How does a binder grip a surface whose side chains give it so little to hold? This site, on a sulfurtransferase from Gemmatimonadaceae, combines an alanine-rich helix with loops bearing proline, valine and scattered charges. A nanobody must fit those small nonpolar groups while satisfying the polar atoms among them.

The target sequence is: MPLDHRSAADVAALLATATPPVVIDVREQWEYDIAHLEGSVLIPLSTLPTRVDALDPTRTYALLCHHGMRSEMAGNWMAQHGFAQLINIDGGIDAWSVEVDPSLARY

The starting nanobody is: QLQLVESGGGLVQAGGSMRLSCAASGFSFNGPMGWHRQAPGKQRELVAKIYAVYTYYDDSVKGRFTISRDNTKNTVYLQMNSLKVEDTAVYYCAAQRTVELKIVPYWGQGTQVTVSS

Folding the sequences together gives this model.
């Protein structure tokens, strides 16, 4: 299944629904420490192949990185490994800080 | 450590109004928050949810209940109007968290709302 691309605002609206996606943050720990979305799960991109078995493939995941490239890579990889409901957050957490939550630190 | 304290529940006649409050303490939490309710013998169900400017309402309460958030007070509110006997339940404030790769609500203690006919 193709990776679904959505704006930060669109995904934020999904987080307010009854069946929100699980947000997977594929950035590095030091980036997460600067700023992160509450409730997101940090899985740095390089560790994804060793962590993927812990993820329920029937769930919807929204993938987050700084600007959207690493998360797109993660999403394409996960789509090849049994995940059918995947969203890439266009513009990453940087776009999120502009579109949704201006309190997030930018870097 | 995040703590959620509900207040505002009690007894009200059908058709009446009531406002619930949920104060978060310990630190600021700006992720998704919501209200759930559990009637006797029933499963806990989501009533309303808020994140940033986005809100969700269960169909049974649309047009009657309004969720709002005051970030300066770290407080979420549920304004309940046109109350029905069917709204009788324990109402729980919840912060949406992720634990072990699962979305797991962090719950307050609950506040009883009883709507008499």
């Amino acid at each position: 299944m193709p990776l679904d691309h959505r704006s930060a605002a669109d995904v934020a609206a999904l987080l307010a629904t009854a069946t929100p996606p699980v947000v997977i943050d594929v950035r590095e720990q030091w980036e997460y420490d600067i700023a992160h979305l509450e409730g997101s799960v940090l899985i740095p991109l390089s560790t994804l192949p060793t962590r993927v078995d812990a993820l329920d493939p029937t769930r919807t995941y929204a993938l987050l990185c700084h600007h959207g490239m690493r998360s797109e890579m993660a999403g394409n990889w996960m789509a090849q490994h049994g995940f059918a409901q995947l969203i890439n957050i266009d513009g990453g957490i940087d776009a999120w800080s502009v579109e949704v939550d201006p309190s997030l630190a930018r870097y | 450590q995040l703590q959620l304290v509900e207040s505002g529940g009690g007894l009200v006649q059908a058709g009446g109004s009531m406002r619930l409050s949920c104060a978060a303490s310990g630190f600021s939490f700006n992720g998704p928050m919501g209200w759930h309710r559990q009637a006797p013998g029933k499963q806990r169900e989501l009533v309303a949810k808020i994140y940033a400017v986005y809100t969700y309402y269960d169909d049974s309460v649309k047009g009657r209940f309004t969720i709002s958030r005051d970030n300066t007070k770290n407080t979420v509110y549920l304004q309940m109007n046109s109350l029905k006997v069917e709204d009788t339940a324990v109402y729980y404030c919840a912060a949406q968290r992720t634990v072990e790769l699962k979305i797991v609500p962090y719950w307050g203690q609950g506040t009883q709302v009883t709507v008499s006919s």

Every structure and binding effect here is a computed estimate, presumably reasonable but never measured. Residues are numbered sequentially along each chain, not by an antibody scheme. Each candidate changes the template, meaning the best nanobody so far.

Problem: What is the expected binding outcome of Y51W+I103N?

Solution: Probably greatly diminished binding. Binder Tyr51, in CDR2, lies against target Ala12, Leu15, Ala16, Trp96 and Val100 and hydrogen-bonds to Trp96. Binder Ile103, in CDR3, covers target Pro20 and Val22. The candidate has no reliable placement, perhaps because tryptophan crowds one patch or polar asparagine mismatches the other.

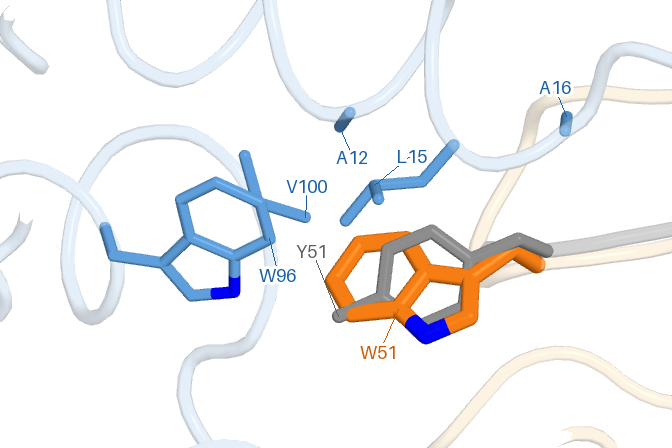
Y51W is shown with the old side chain gray, the new one orange, and target residues including Leu15 and Trp96 blue. These views use one predicted model apiece and draw its polar contacts as dashes; only those that persist from model to model count as bonds in the text.

Problem: Is predicted binding preserved, improved, or reduced following K49S+Y54F?

Solution: Sharply reduced. Binder Lys49 hydrogen-bonds to the target backbone at Leu15 and Thr17, and binder Tyr54 does so at Ala9. Serine is probably too short to substitute, and phenylalanine lacks the hydroxyl. No convincing complex emerges.

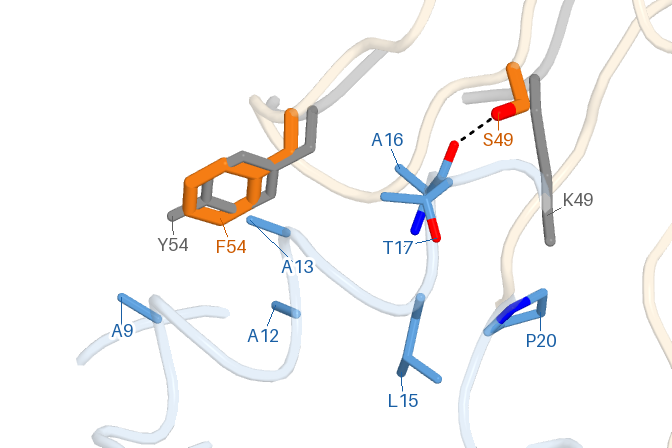
K49S+Y54F appears beside target Ala9, Leu15 and Thr17.

Problem: If we swap in K49G+I103F, does the binder hold on any differently?

Solution: Yes, it is predicted to lose much of its hold. Glycine deletes the binder's Lys49 side chain, while phenylalanine may be too bulky against target Pro20 and Val22. With the docking uncertain, either could be responsible.

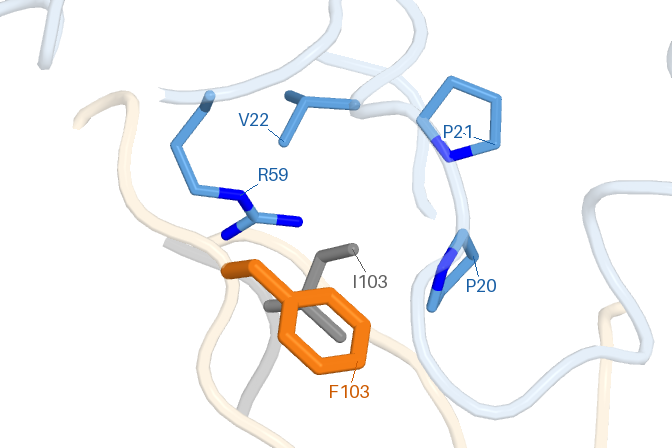
I103F is drawn with target Pro20, Pro21, Val22 and Arg59.

Problem: Is it fair to say that V53R+L101A outperforms the template?

Solution: Yes, it is predicted to bind better. Binder Val53 has no steady partner, whereas the longer arginine hydrogen-bonds to the backbone of target Glu99. Alanine gives up most of binder Leu101's packing on target Val41, Ala54 and Leu55. Elsewhere, binder Gln96 meets target Pro20, and binder Tyr51 leaves target Val100. The new bond plausibly helps offset the lost packing. Both changes enter the template.

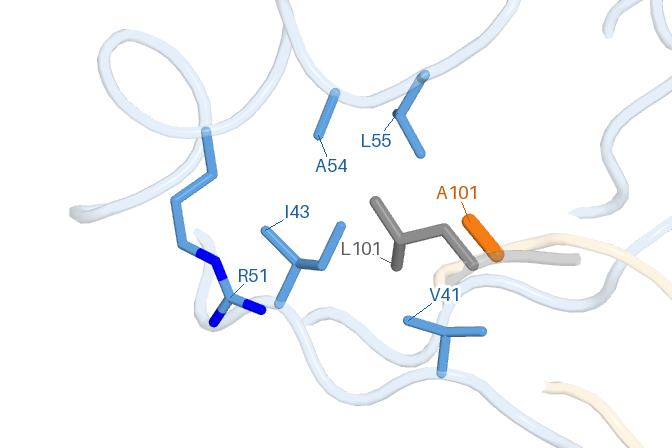
L101A is shown near target Val41, Ala54 and Leu55.

Problem: What should we expect from Y51M+A101K?

Solution: Probably far weaker binding. Flexible methionine replaces the binder's flat ring on the target helix, and lysine brings charge near target Val41, Leu55 and Arg59. Either may explain why no dependable pose is found.

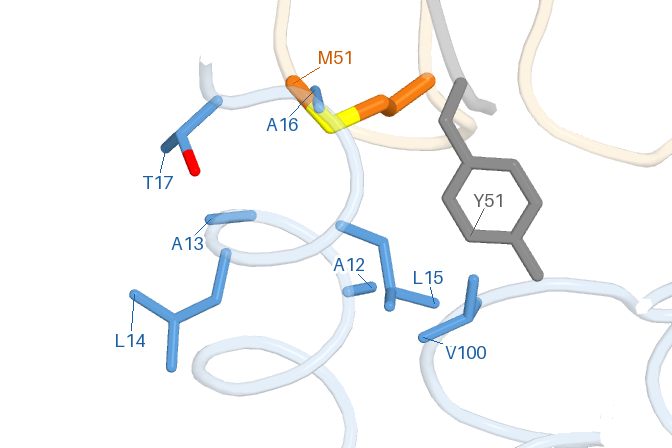
Y51M is overlaid on the template's pose, by target Ala12, Leu15 and Ala16.

Problem: Does K49Y+A101F preserve, improve, or reduce modelled binding?

Solution: It reduces it severely. Tyrosine cannot reproduce the several hydrogen-bond donors of binder Lys49, and phenylalanine adds bulk where alanine only grazes the target. These remain suspects, since the complex is poorly defined.

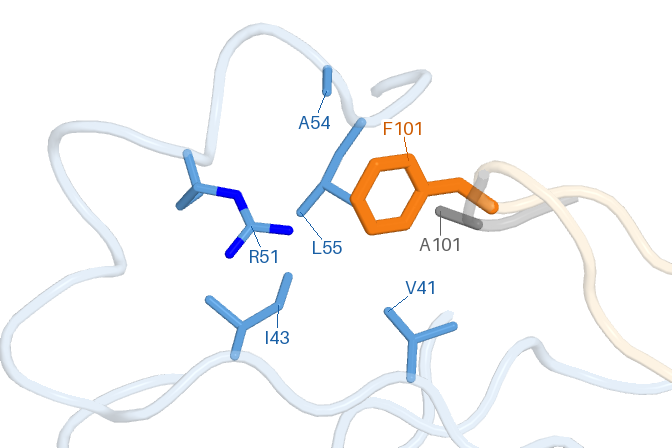
A101F appears with target Val41, Ile43 and Leu55.

Problem: With K49Y+Y54W, does the grip change?

Solution: Yes, the predicted grip is far weaker. The nanobody docks differently: its Tyr49 meets target Met73, while its Trp54 rests on target Pro49 and Thr50 and bonds to the Ser46 backbone. These contacts apparently cannot replace those along the original helix.

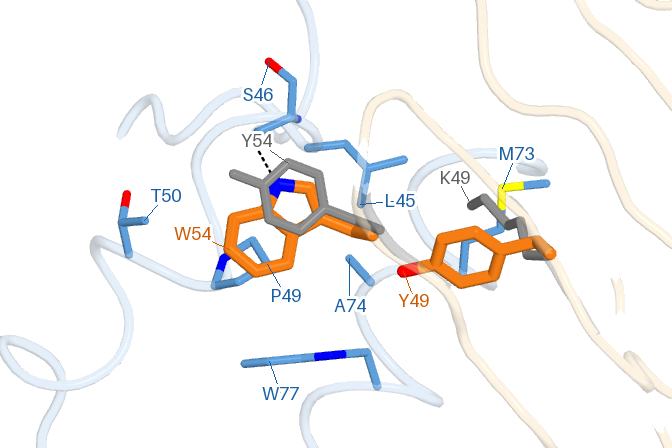
K49Y+Y54W is shown near target Ser46, Pro49 and Met73, with the template laid onto the candidate's pose.

Problem: Can we say that N30D+Q96M beats the template?

Solution: No, it is predicted to fall far short. Binder Asn30, in CDR1, hydrogen-bonds to target Asp101, so aspartate would probably set like charges together. Methionine also replaces the binder amide resting on target Pro20. No trustworthy pose remains to separate the effects.

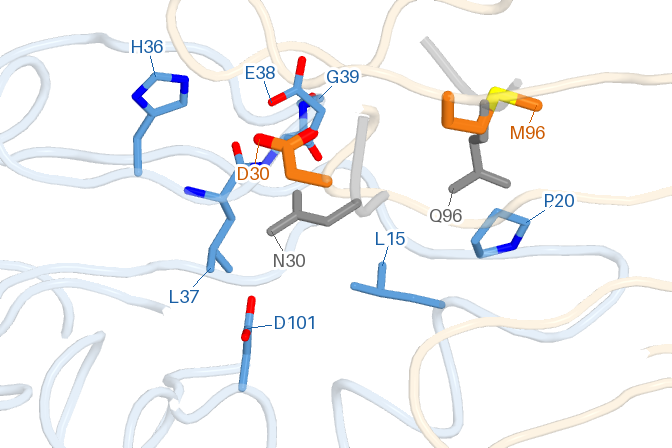
N30D+Q96M is overlaid on the template's pose, near target Pro20, Glu38 and Asp101.

Problem: What is the likely outcome of R53S+Y56R?

Solution: Much poorer predicted binding. Serine loses binder Arg53's bond to the target's Glu99 backbone, presumably for lack of reach. Binder position 56 trades a ring on target Ala18 for arginine against Thr17, and binder Phe29 leaves target Glu38.

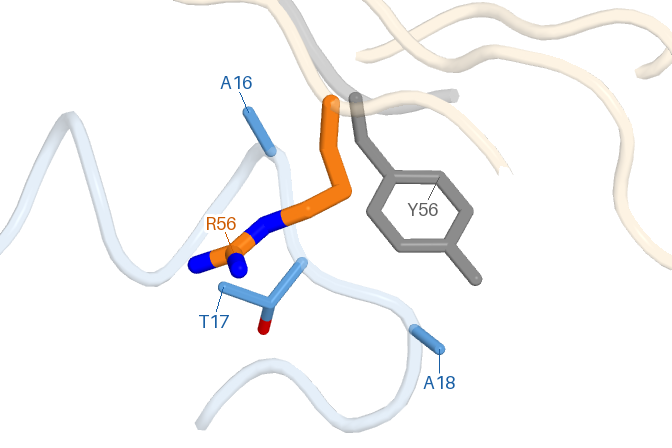
Y56R is drawn beside target Ala16, Thr17 and Ala18.

Problem: Is computed binding preserved, improved, or reduced after F27Y+A52G?

Solution: Reduced. Binder position 27 has no steady contact either way. Glycine removes a faint touch on target Val100 and may loosen CDR2, while binder Gln96 slips off target Pro20. The contacts offer no firm explanation.

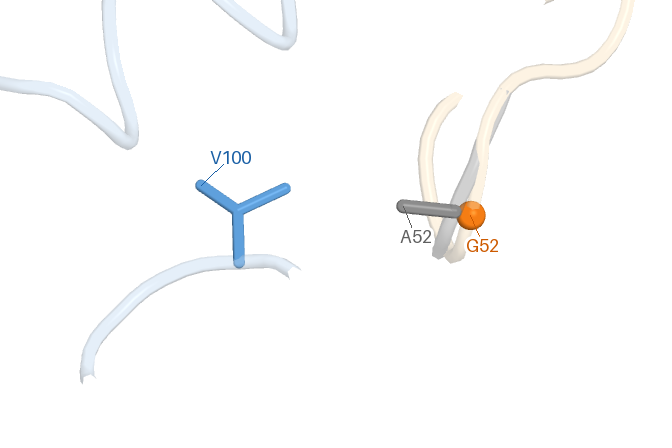
A52G is shown with target Val100.

Problem: If we introduce Q96L+A101M, is the hold any different?

Solution: Yes, the modelled hold weakens greatly. Binder Met101 reaches target Val41, Ile43, Arg51 and Ala54, but binder positions 96 and 103 both lose target Pro20. Filling one patch may pull CDR3 away from another.

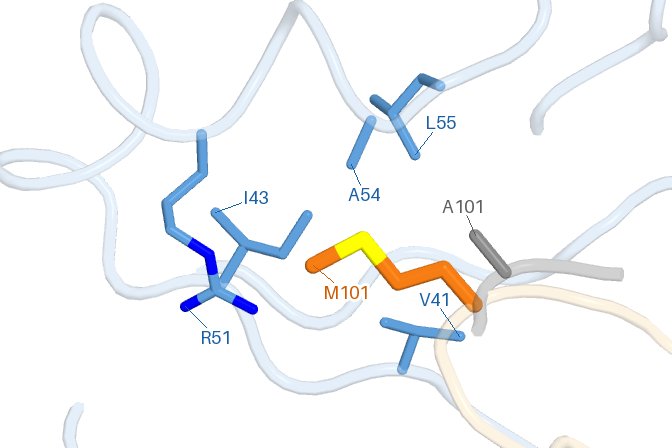
A101M appears among target Val41, Ile43, Arg51 and Ala54.

Problem: Does G31T+Y56N outperform the template?

Solution: It does, in predicted binding. Binder Thr31, like glycine, only brushes target Glu38, and the smaller, polar Asn56 rests on target Thr17 instead of Ala18. Binder Ser28 replaces Phe29 against target Glu38. The binder also loses Tyr51's hydrogen bond and Gln96's packing, so the contacts do not readily explain the gain. Both changes carry forward.

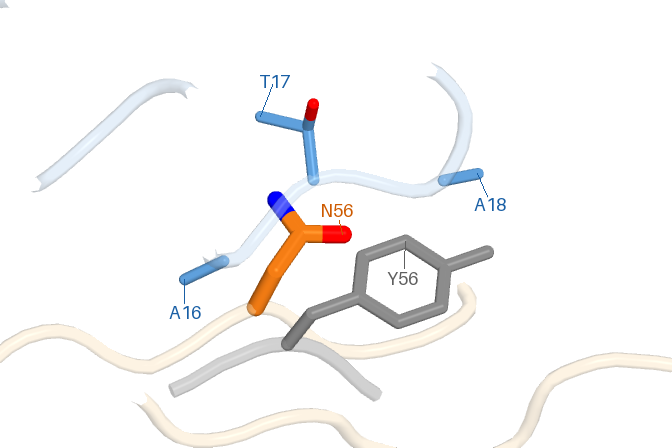
Y56N is shown alongside target Ala16, Thr17 and Ala18.

Problem: What binding do we expect with Y51T+Y54F?

Solution: Probably much weaker binding. The two binder tyrosines cover the target helix from Ala9 to Ala16. Threonine removes one broad ring and phenylalanine the other's hydroxyl, which may be why the nanobody finds no settled position.

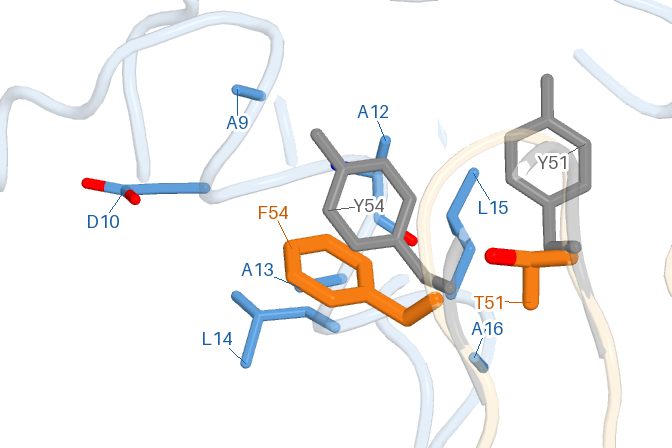
Y51T+Y54F is laid onto the template's pose, by target Ala9, Ala12 and Ala16.

Problem: Does N30K+N56A preserve, improve, or reduce predicted binding?

Solution: It roughly preserves it. Binder Asn30 now only skims the target, whereas lysine forms a salt bridge with target Asp101 and a hydrogen bond to Ser103. Binder Ala56, however, loses most of the contact with target Thr17. Gain and loss may cancel, and the template stays.

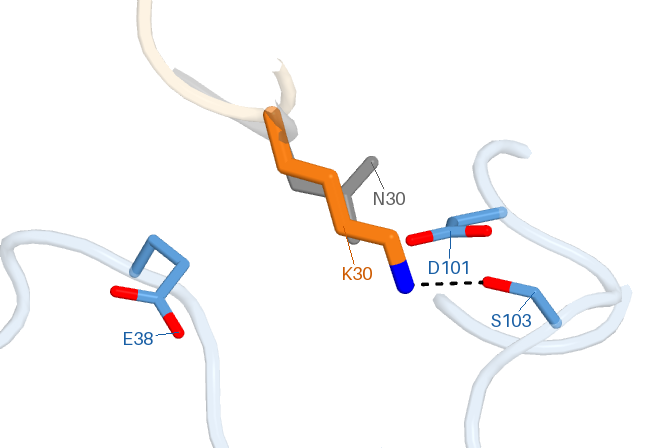
N30K is drawn with target Glu38, Asp101 and Ser103.

Problem: Does swapping in Y54V+T98Y alter the hold?

Solution: Yes, much of the predicted hold goes. Valine offers less surface to target Ala9, Ala12 and Ala13, and tyrosine may not fit where the compact binder Thr98 bonds to the backbone of target Gly39. No clear binding arrangement results.

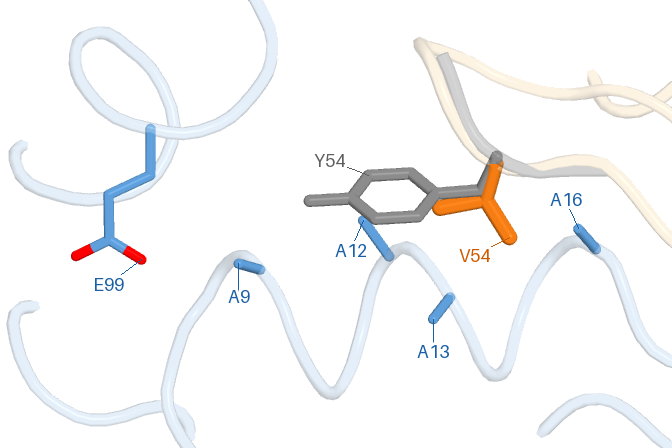
Y54V is overlaid on the template's pose, near target Ala9, Ala12 and Ala13.

Problem: Is it true that N30K+A52L surpasses the template?

Solution: Yes, its expected binding is better. Binder Lys30 again turns a glancing contact into bonds with target Asp101 and Ser103. Binder Leu52 grazes target Val100, as alanine does, and also Asp101. Binder Gln96 regains target Pro20, while binder Ser28 and Pro32 lose packing. Lysine suits this acidic spot, but its two appearances end differently, so the accompanying change probably matters. Both changes join the template.

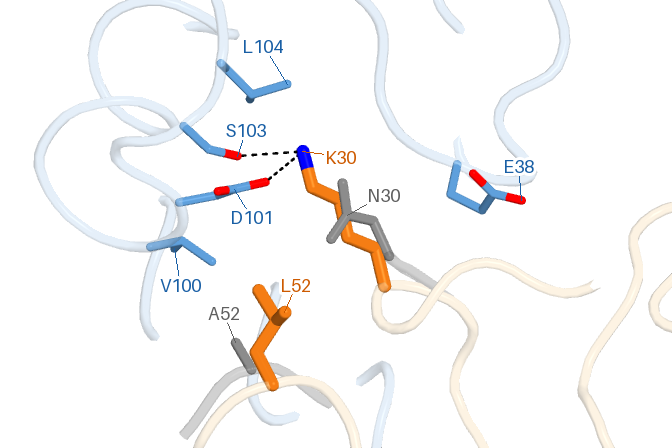
N30K+A52L appears beside target Val100, Asp101 and Ser103.

Problem: What is the expected effect of T98V+K102E?

Solution: Probably unchanged binding. Valine stays against target Gly39 but lacks threonine's bonding hydroxyl. Binder position 102 turns simple contact with target Arg59 into a salt bridge, and binder Thr31 bonds to target Glu38. The trade seems even, so the template stands.

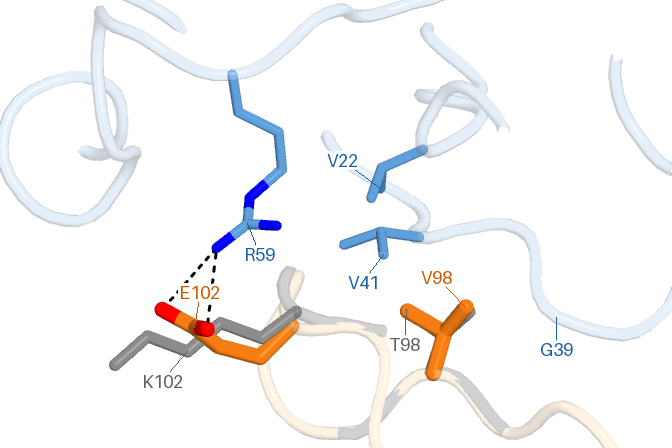
T98V+K102E is shown with target Gly39, Val41 and Arg59.

Problem: Is modelled binding preserved, improved, or reduced by Y51T+L52R?

Solution: Greatly reduced. Threonine removes the binder ring covering target Ala12, Leu15, Ala16 and Trp96. Arginine might be attracted to target Asp101, but no credible complex forms to show it.

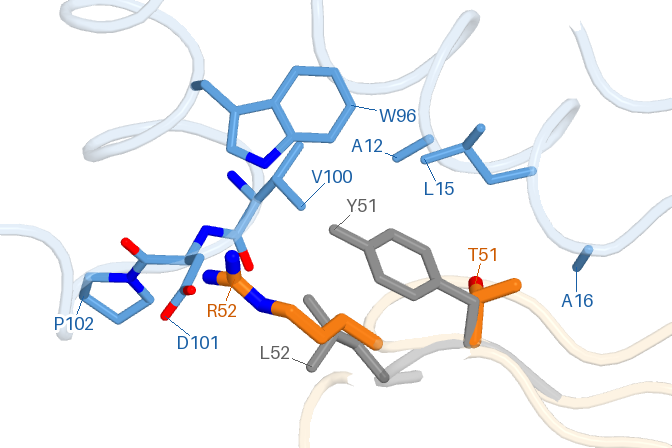
Y51T+L52R is laid onto the template's pose, near target Leu15, Trp96 and Asp101.

The best design overall carries N30K+G31T+A52L+V53R+Y56N+L101A. Its interface is confidently modelled, and it is predicted to bind far better than the start.

Its sequence is: QLQLVESGGGLVQAGGSMRLSCAASGFSFKTPMGWHRQAPGKQRELVAKIYLRYTNYDDSVKGRFTISRDNTKNTVYLQMNSLKVEDTAVYYCAAQRTVEAKIVPYWGQGTQVTVSS

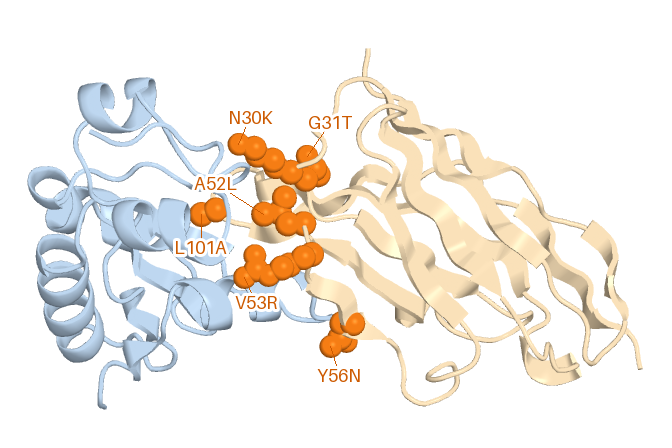
The final complex shows the target pale blue, the binder pale orange, and side chains differing from the start as orange spheres.

What, then, does this target want? The predictions favor a CDR2 that lays Tyr51 and Tyr54 across the target's alanine-rich helix, with Lys49 donating hydrogen bonds to the backbone at its end. Every candidate that alters one of these three fares far worse, though each carries a second change.

Around that core, they favor long, positive binder side chains: Lys30 for target Asp101 and Ser103, and Arg53 for the target backbone at Glu99 and Val100. Compact binder Asn56 sits against target Thr17. In CDR3, they favor Gln96 and Ile103 against target Pro20, a small residue at binder position 101, and a compact one at binder position 98 beside target Gly39. They argue against stripping the CDR2 rings, adding bulk at these CDR3 positions, or facing target Asp101 with another acid.